Antibody Fv variants against an excisionase family DNA binding protein

The target is an excisionase family DNA binding protein from Sphingomonadales.

Target sequence: MKPYSTPEKLPCPAYLPVEPVSVRIPTAVKLTGLSRSTIYNLIRSGDLDTAKVGSVTLIPVDSLRRFVDSRRIKSE

Starting Fv, with its heavy (HC) and light (LC) chains each numbered sequentially: VH: QITLKESGPTLVKPTQTLTLTCTFSGFSFSEKGVIVSWIRQPPGKALEWLASIYDDDDKRYNPSLKSRLTVTKDTSKNQVVLTMTNMDPVDTATYYCARAEFNPMSYWGQGTLVTVSS VL: DIQMTQSPSSLSTSVGDRVTITCRASQDISNYVAWYQQKPGKAPKLLIYDANNLQSGVASRFSGSGSGTDFTFTISSLQPEDVATYFCQQTYSDPWTFGQGTKLEIK

Backbone model:
């Protein structure tokens, strides 16, 4: 019932962006283009956060975004 | 205290399959970033990474040897097993298993020398 | 595959001397280099990771530096127990690769 305000916000839930809270390592590799080894190096250095649930290591999506943003090279 | 020990045959004949077992204690694959890796070193030569198995059961292999290697883990026995097919005299080396936390290999087994000869 | 080219291949020097060993990667690997010490008949021992971080329990006379493609390992004052072969390793991507090693001896 309550619309909210960005362009392309349609009422049907099926087209709303689904932002995952976290991703597994293979997905982080796909999303970043970094090797699994580099992802692990970044976790060790604290540049990426993790959570472990059983045998699964998860990386918060906001941590991935902060890392990429911090490494952005301004063109021109 | 973290320990690892390699076990298996010390002499194999050309074309045979080598099976090595790494038995470890003091850690488990439930810990963050645990990797168990196999590395070999021919006498007097450089170390060569063979394979790694991750806590989530992801497996990575040296591409030059991938068709010959299989790594598996048995978490109930604290073991990692390496199988290497079609052994050749050039595969004569000391074989190590090592434990890493997010890549650096800070704990190594003592190694086992495997000789491949007729 | 990333090649790690290590130099010198061997080095003989005196107790108390400063020792420098270099390692060059065939591509930019950021700072993802580890250094290992290996004594005869023994497994390698990790000394340094991420180019310049000293592993816990390792003596402070060991250090490392570098980024990109050129990396340096230093022993500030050589001790008799430092006789060993030293290896660099990249941890940037698989396959993990090692330098050929530097055999360090005392004159």
């Amino acid at each position: 019932m309550k619309p909210y305000s960005t362009p392309e916000k349609l009422p049907c839930p099926a087209y709303l962006p689904v932002e995952p809270v976290s991703v597994r390592i293979p997905t982080a590799v796909k999303l970043t283009g970094l090797s699994r080894s580099t992802i692990y190096n970044l976790i060790r250095s604290g540049d990426l956060d993790t959570a472990k649930v059983g045998s699964v290591t998860l990386i918060p999506v906001d941590s991935l975004r902060r890392f990429v943003d911090s490494r952005r090279i301004k063109s021109e | 205290q973290i320990t690892l020990k390699e076990s298996g045959p010390t002499l194999v004949k050309p074309t045979q399959t080598l099976t090595l077992t790494c038995t470890f204690s003091g850690f488990s694959f439930s810990e963050k970033g645990v990797i168990v890796s196999w590395i070999r070193q021919p006498p007097g030569k450089a170390l060569e990474w063979l394979a790694s198995i991750y806590d989530d059961d992801d497996k990575r292999y040296n591409p030059s040897l991938k068709s010959r290697l299989t790594v598996t883990k048995d978490t109930s026995k604290n073991q990692v097993v390496l199988t290497m097919t079609n052994m050749d005299p050039v595969d004569t080396a000391t074989y190590y298993c090592a434990r890493a936390e997010f890549n650096p290999m800070s704990y190594w087994g003592q190694g086992t020398l495997v000789t491949v000869s007729s | 595959d990333i090649q790690m080219t290590q130099s010198p291949s061997s080095l003989s020097t005196s107790v108390g001397d400063r020792v420098t060993i270099t390692c060059r990667a065939s591509q930019d690997i950021s700072n993802y280099v580890a250094w290992y010490q290996q004594k005869p008949g023994k497994a390698p021992k990790l000394l340094i990771y991420d180019a310049n971080n000293l592993q816990s329990g390792v003596a402070s006379r060991f250090s490392g530096s570098g980024s990109g493609t050129d990396f340096t390992f230093t022993i500030s004052s050589l001790q008799p127990e430092d006789v060993a072969t030293y290896f660099c390793q990249q941890t940037y991507s698989d396959p993990w690769t090692f330098g050929q090693g530097t055999k360090l001896e005392i004159k």

Every structure and every effect on binding described here is a computer prediction, not a measurement.

The first mutant, HC Glu101Trp, is far inferior to the starting design by the score. The glutamate, in CDR-H3, only grazes the target's Arg44, and with tryptophan there the complex cannot be modelled reliably. So faint a contact does not explain the drop, though the bulky indole may be hard for the loop to accommodate. The starting design remains the baseline, the best design so far, on which each new mutant is built.

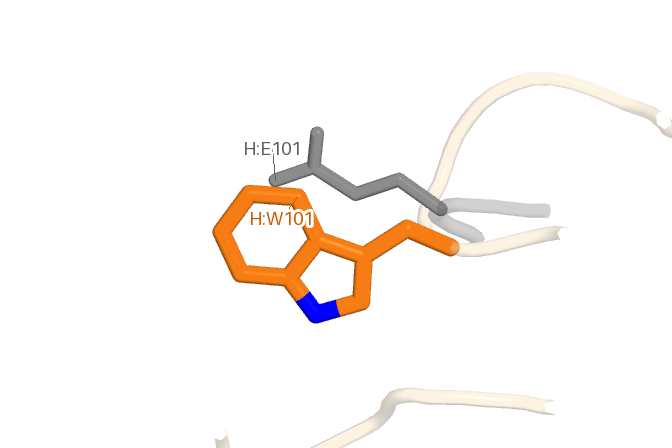
HC Glu101Trp is laid onto the baseline pose, with the old side chain gray and the new one orange; target residues, blue in other close-ups, are too distant to be drawn. Only one of the repeated predictions is pictured each time, with dashes for its possible hydrogen bonds; the text counts only contacts that most of the models share.

LC Thr91Asp, in CDR-L3, is strongly disfavored by the calculation. The threonine hydrogen bonds to target Asn41 through its backbone, which aspartate could in principle also do, yet the mutant has no dependable pose. A charge may be poorly tolerated in this part of the loop.

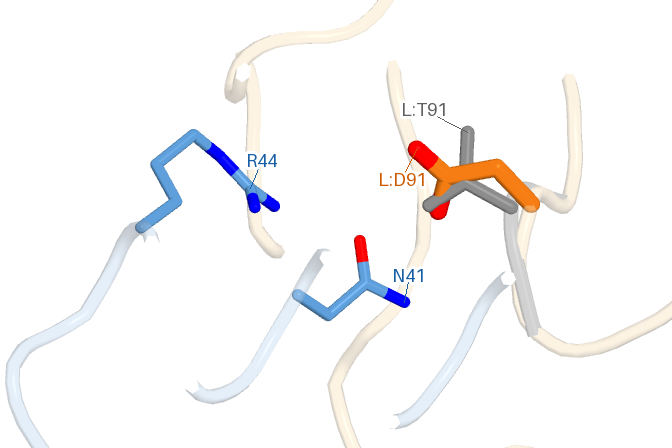
LC Thr91Asp is overlaid on the baseline pose beside target Asn41 and Arg44.

The calculation favors HC Pro104Leu, which becomes the baseline. Both side chains rest against target Arg44, so the differences lie around this CDR-H3 position. HC Asn103 now packs against target Tyr40, HC Asp55 forms a salt bridge with target Arg36, and HC Ser30 gains a backbone hydrogen bond to target Lys52. Some packing by HC Asp58 and HC Phe102 is lost, as is the bond from LC Tyr92 to target Ser35. Leucine plausibly frees the backbone from proline's constraint while keeping a modest nonpolar surface against the arginine.

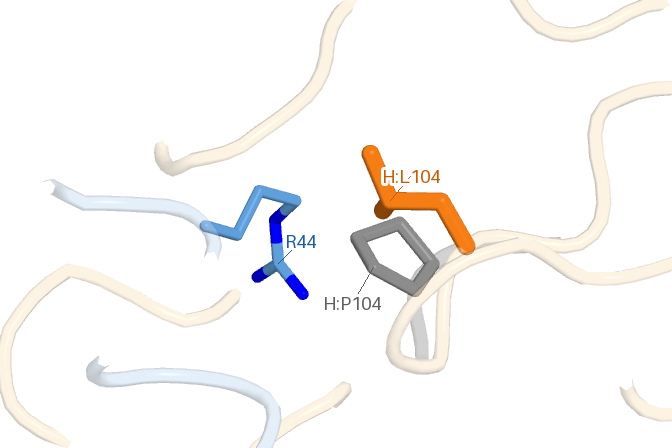
HC Pro104Leu is shown with target Arg44.

Next door, HC Asn103Met is far inferior by the score. The asparagine hydrogen bonds to target Asn41 and the backbone of target Ser37 while lying against target Tyr40. With methionine, no trustworthy complex emerges. A short amide can both donate and accept hydrogen bonds, and a longer, nonpolar thioether is probably a poor substitute against this polar stretch of helix.

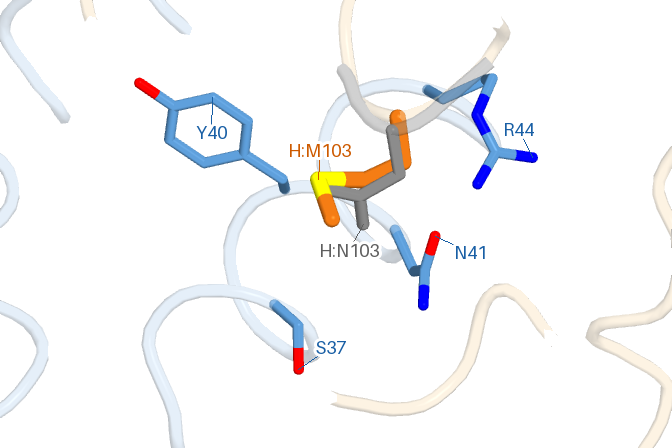
HC Asn103Met appears among target Ser37, Tyr40, Asn41 and Arg44.

HC Asp56Glu lengthens a CDR-H2 side chain by one methylene and is disfavored. The aspartate has a salt bridge with target Arg36, whereas the glutamate merely brushes target Ile25 and Thr57. HC Asp55 also loses its bridge to that arginine, although HC Asp58 gains packing there. The charge is unchanged, which suggests that the exact placement of the carboxylate matters.

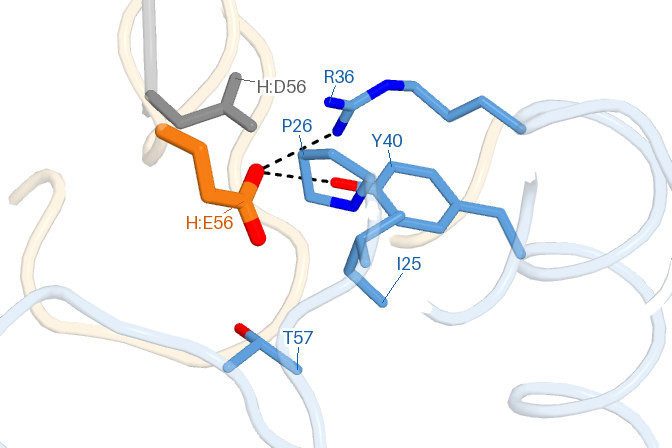
HC Asp56Glu is drawn with target Ile25, Arg36, Tyr40 and Thr57.

The triple mutant HC Asp55Gln + HC Asp58Ala + HC Leu104Gln is heavily disfavored by the calculation. It removes CDR-H2 carboxylates that pair with target Arg36 and puts a polar amide where leucine meets target Arg44. The Fv can no longer be placed with confidence. Lost charge pairing and lost nonpolar packing are both possible causes, and this mutant cannot separate them.

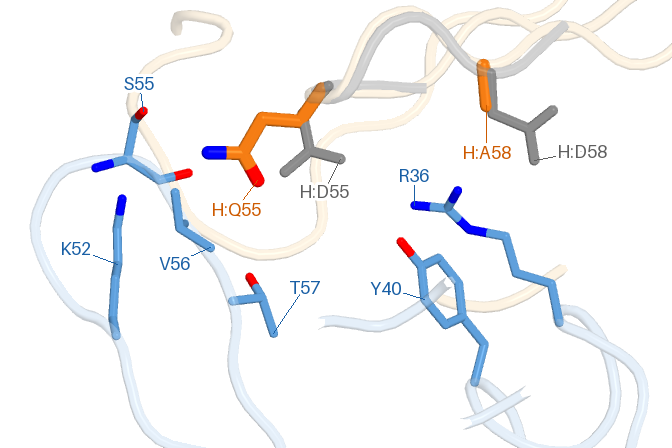
HC Asp55Gln + HC Asp58Ala is superimposed on the baseline pose, near target residues including Arg36, Tyr40 and Lys52.

By the score, HC Leu104Trp is far inferior to the baseline. Leucine lies against target Arg44, while the tryptophan mutant yields no convincing arrangement. Since leucine also outranks proline, the site seems to suit a flexible aliphatic side chain of medium size, with too little room for a large rigid ring.

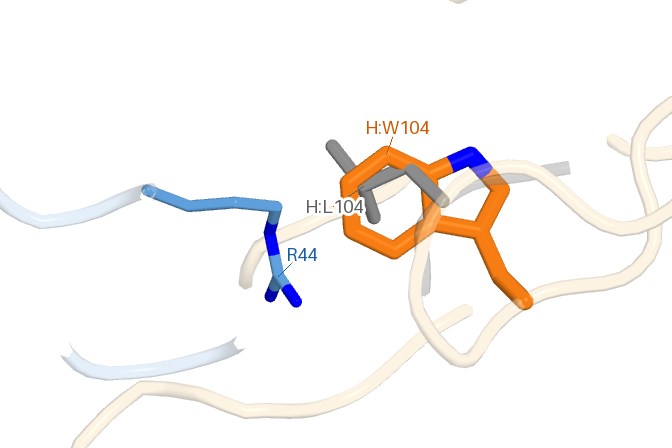
HC Leu104Trp is shown next to target Arg44.

HC Lys32Asp + HC Asp58Glu + HC Phe102Tyr is superior by the score, and all three substitutions enter the baseline. In CDR-H1, the old lysine hydrogen bonds to target Thr50 and leans on target Lys52, a residue of like charge. The new aspartate forms a salt bridge with target Arg24, packs against target Val56 and Thr57, and hydrogen bonds to the latter's backbone, while its own backbone pairs with that of target Ser55. HC Glu31 and LC Asp50 gain packing, and HC Ser30 loses its bond to target Lys52.

The other substitutions preserve existing contacts: HC Glu58 still pairs with target Arg36, and HC Tyr102 still meets target Tyr40, Ile43 and Arg44. The new CDR-H1 contacts are a tempting explanation, but no mutant tests that substitution alone.

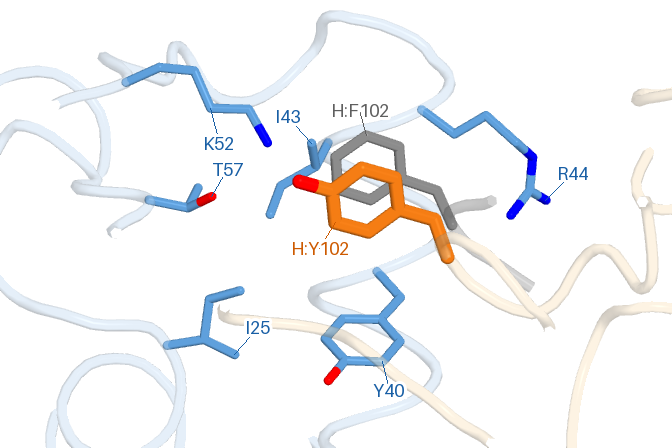
HC Phe102Tyr is surrounded by target Ile25, Tyr40, Ile43, Arg44, Lys52 and Thr57.

In CDR-L1, LC Tyr32Ser is disfavored. The tyrosine packs against target Asn41, which serine can hardly reach. With no other contacts changing, the likely cost is the loss of the broad surface that the ring offers to the target helix.

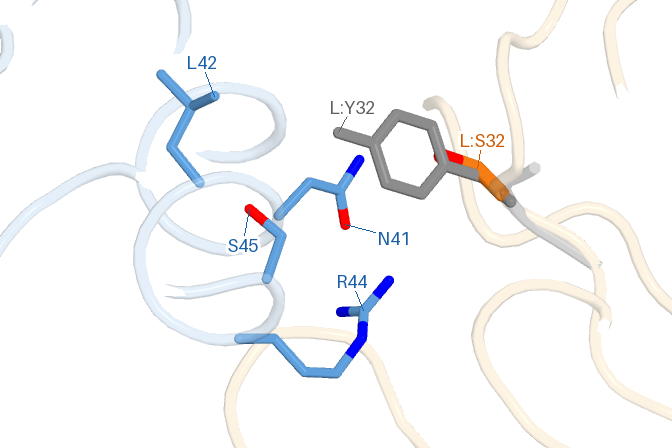
LC Tyr32Ser is drawn with target Asn41, Leu42, Arg44 and Ser45.

The calculation strongly disfavors LC Asp50Gly. This CDR-L2 aspartate both packs against target Arg44 and forms a salt bridge with it, and glycine keeps no lasting contact. HC Tyr102 also trades its backbone hydrogen bond to that arginine for simple packing. The carboxylate probably offsets the arginine's charge and helps hold it in position for CDR-H3.

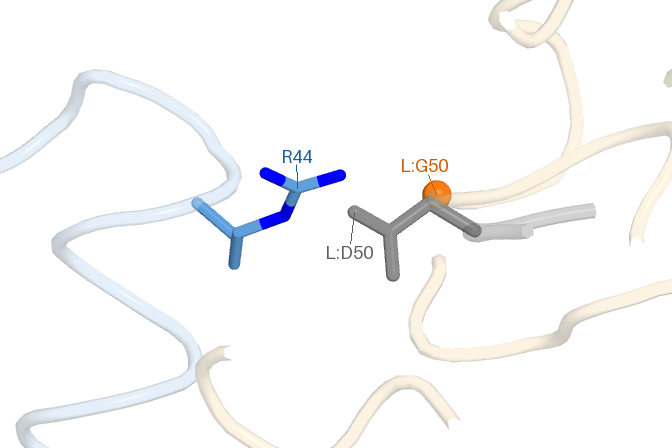
LC Asp50Gly is shown opposite target Arg44.

HC Asp55Met is about level with the baseline by the score and is not carried forward. In the current baseline, this aspartate only skims target Arg36 and Tyr40, and methionine finds no consistent partner. LC Asp50 loses its packing against target Arg44 at no evident cost. An acid near an arginine, it seems, need not contribute much.

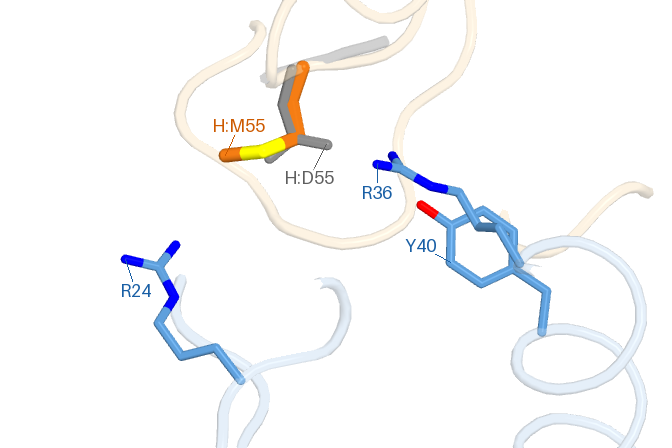
HC Asp55Met appears with target Arg24, Arg36 and Tyr40.

HC Tyr102Phe, a return to the starting residue, is favored and becomes the baseline. The ring still packs against target Tyr40 and Ile43, and the backbone still bonds to target Arg44, but phenylalanine also reaches target Ile25. This largely nonpolar patch appears to prefer a ring without a hydroxyl. The earlier triple mutant therefore probably owes its gain to HC Lys32Asp, HC Asp58Glu or both, and these stay.

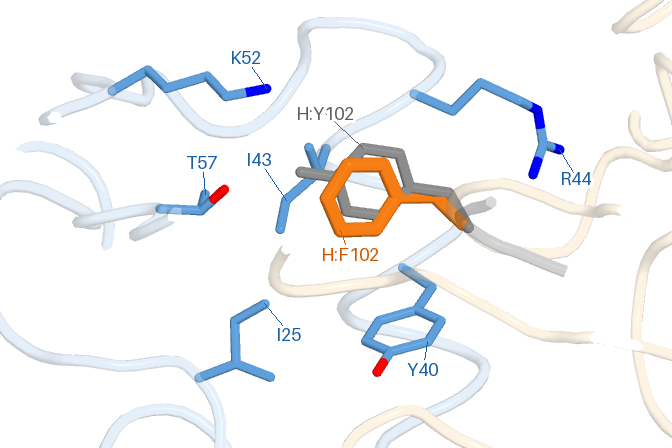
HC Tyr102Phe is shown amid target residues including Ile25, Tyr40, Ile43 and Arg44.

The combination HC Asp56Asn + HC Ser106Ala + LC Tyr32Arg is far inferior by the score. It neutralizes a salt bridge partner of target Arg36, alters a CDR-H3 serine with no stable target contact, and replaces the ring on target Asn41 with a positive charge near target Arg44. No reliable pose results. The charge changes look unsuited to a basic surface, though blame cannot be assigned to any one substitution.

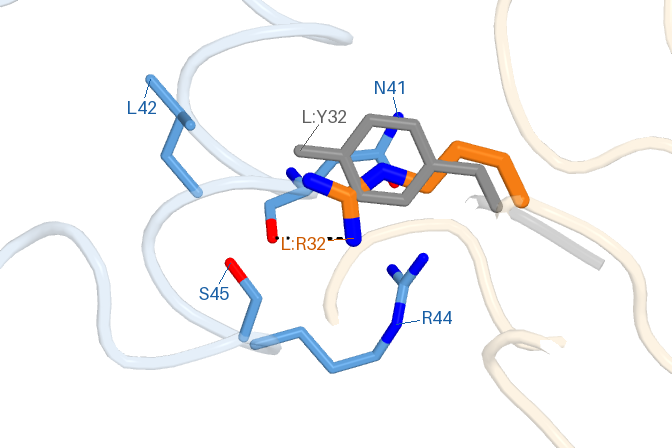
LC Tyr32Arg is drawn beside target Asn41, Leu42, Arg44 and Ser45.

HC Tyr54Leu, in CDR-H2, is disfavored by the calculation. Leucine touches target Arg36 and Tyr40 just as tyrosine does. Nearby, HC Asp55 gains a salt bridge with that arginine and HC Glu58 stops packing against it. These contacts do not clearly explain the result, but a flat aromatic ring may fit against guanidinium and phenol groups better than a branched chain can.

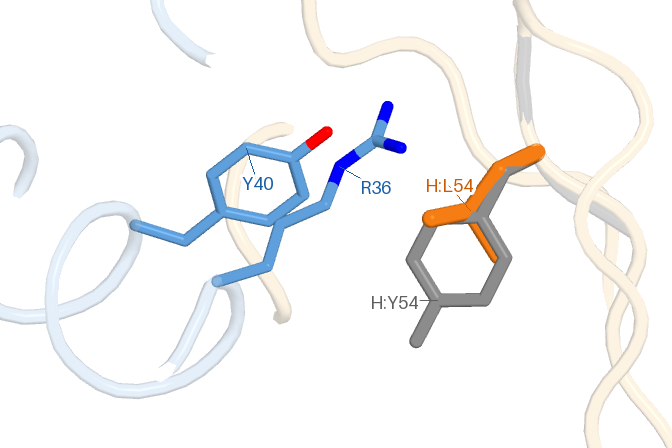
HC Tyr54Leu is shown with target Arg36 and Tyr40.

The calculation heavily disfavors HC Phe102Ile + HC Asn103Pro + LC Tyr32Phe. The mutant gives up the ring on the target's nonpolar patch, the amide that bonds to target Ser37 and Asn41, and the hydroxyl of the CDR-L1 tyrosine. Its position on the target is uncertain. The result agrees with the sensitivity of HC Asn103 seen with methionine, and proline could also distort the loop, but the three effects are confounded.

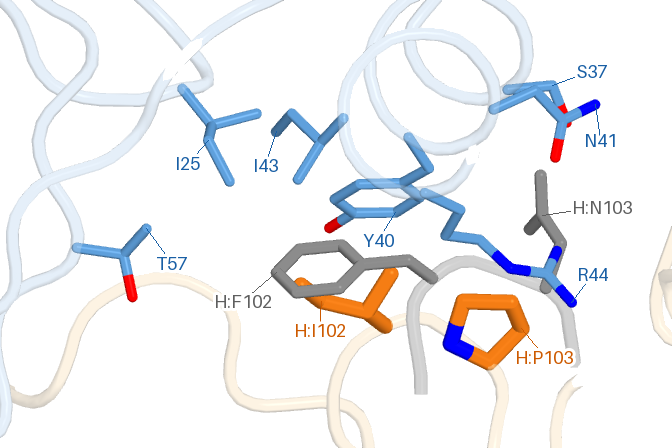
HC Phe102Ile + HC Asn103Pro appears with target residues including Ser37, Tyr40, Asn41 and Ile43.

HC Asp55Glu + HC Phe102Ser + LC Tyr32Thr is inferior by the score. The glutamate gains a salt bridge with target Arg36. The serine keeps the backbone bond to target Arg44 and packs there and on target Tyr40, but loses target Ile25 and Ile43, while the threonine only grazes target Asn41 and Arg44. Among other shifts, HC Asn103 exchanges a hydrogen bond to target Ser37 for packing. Losing both aromatic rings plausibly outweighs the added ion pair.

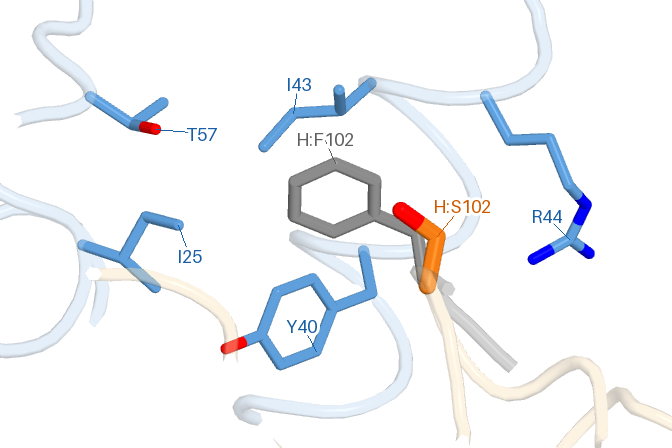
HC Phe102Ser is drawn with target Ile25, Tyr40, Ile43, Arg44 and Thr57.

With HC Ile35Leu + HC Asp55Ile + LC Tyr32Ser, the design is disfavored. In CDR-H1, HC Ile35 packs against target Tyr40, which leucine scarcely touches. HC Ile55 has no persistent contact, LC Ser32 again falls short of packing on target Asn41, and LC Tyr92 loses a backbone bond to target Ser37. The serine is already disfavored alone, so the cost of the other substitutions, if any, is unclear.

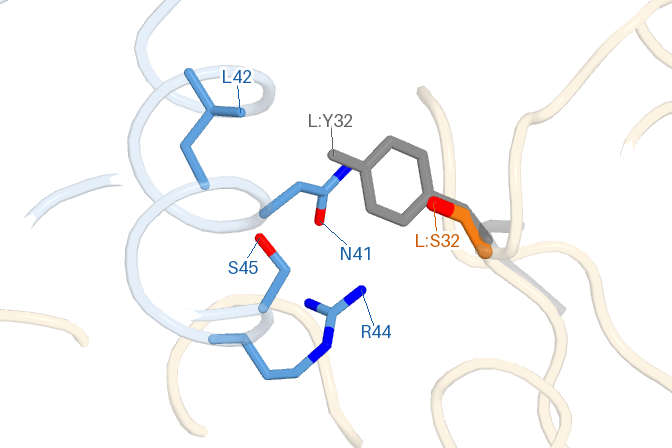
LC Tyr32Ser is shown near target Asn41, Leu42, Arg44 and Ser45.

HC Glu101Lys reverses a charge in CDR-H3 and is superior by the score, making it the baseline. The glutamate has no stable target contact, and the lysine sits close to target Lys52, which would ordinarily be repulsive. The contacts do not explain this gain.

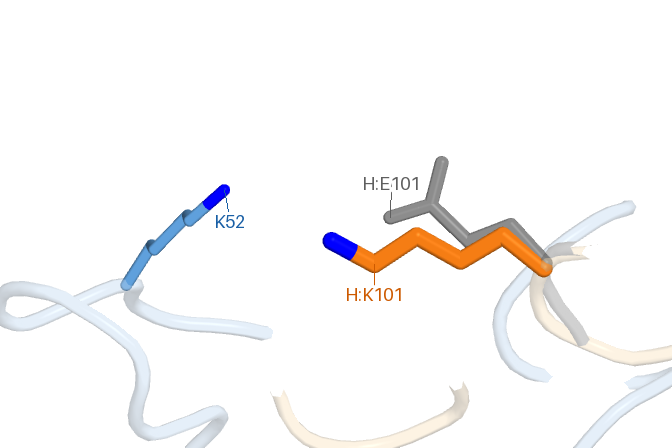
HC Glu101Lys is shown with target Lys52.

That mutant is the best design overall, far superior to the start by the score and with a confidently predicted interface. It differs from the start by HC Lys32Asp + HC Asp58Glu + HC Glu101Lys + HC Pro104Leu.

Final sequence: VH: QITLKESGPTLVKPTQTLTLTCTFSGFSFSEDGVIVSWIRQPPGKALEWLASIYDDDEKRYNPSLKSRLTVTKDTSKNQVVLTMTNMDPVDTATYYCARAKFNLMSYWGQGTLVTVSS VL: DIQMTQSPSSLSTSVGDRVTITCRASQDISNYVAWYQQKPGKAPKLLIYDANNLQSGVASRFSGSGSGTDFTFTISSLQPEDVATYFCQQTYSDPWTFGQGTKLEIK

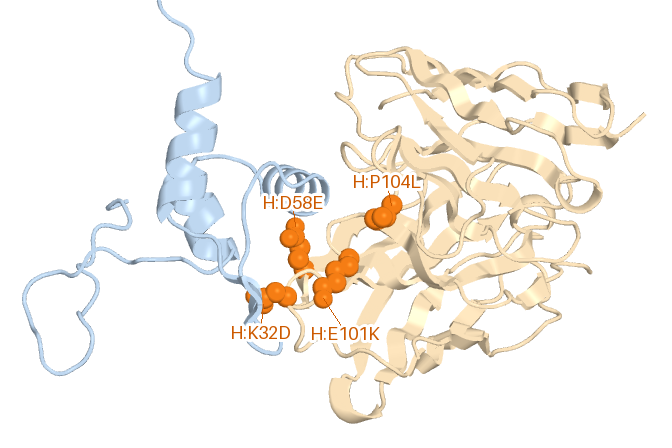
The whole final complex is shown with the target pale blue, the binder pale orange and the side chains that differ from the start as orange spheres.

For this target, the predictions favor a binder that meets each interface arginine with a well placed acid. LC Asp50 pairs with target Arg44, HC Asp56 and HC Glu58 with target Arg36, and HC Asp32 with target Arg24. Single substitutions support LC Asp50 and HC Asp56 most directly, and at the latter even glutamate is disfavored. Negative charge is not preferred everywhere: HC position 55 accepts methionine, and HC position 101 does better with lysine than with glutamate.

Along the target helix, the predictions favor aromatic packing around a small polar anchor. HC Phe102 covers target Ile25, Tyr40 and Ile43, HC Tyr54 lies against target Arg36 and Tyr40, and LC Tyr32 rests on target Asn41. HC Asn103 supplies the anchoring hydrogen bonds to target Ser37 and Asn41, supported by the backbones of LC Thr91 and LC Tyr92. Medium aliphatic side chains complete the surface, with HC Ile35 on target Tyr40 and HC Leu104 on target Arg44.

The changes to avoid, by these predictions, are tryptophan at HC position 101 or 104, aspartate at LC position 91, a hydroxyl on HC Phe102, smaller side chains in place of the contacting rings, and loss of the HC Asn103 amide or the LC Asp50 carboxylate.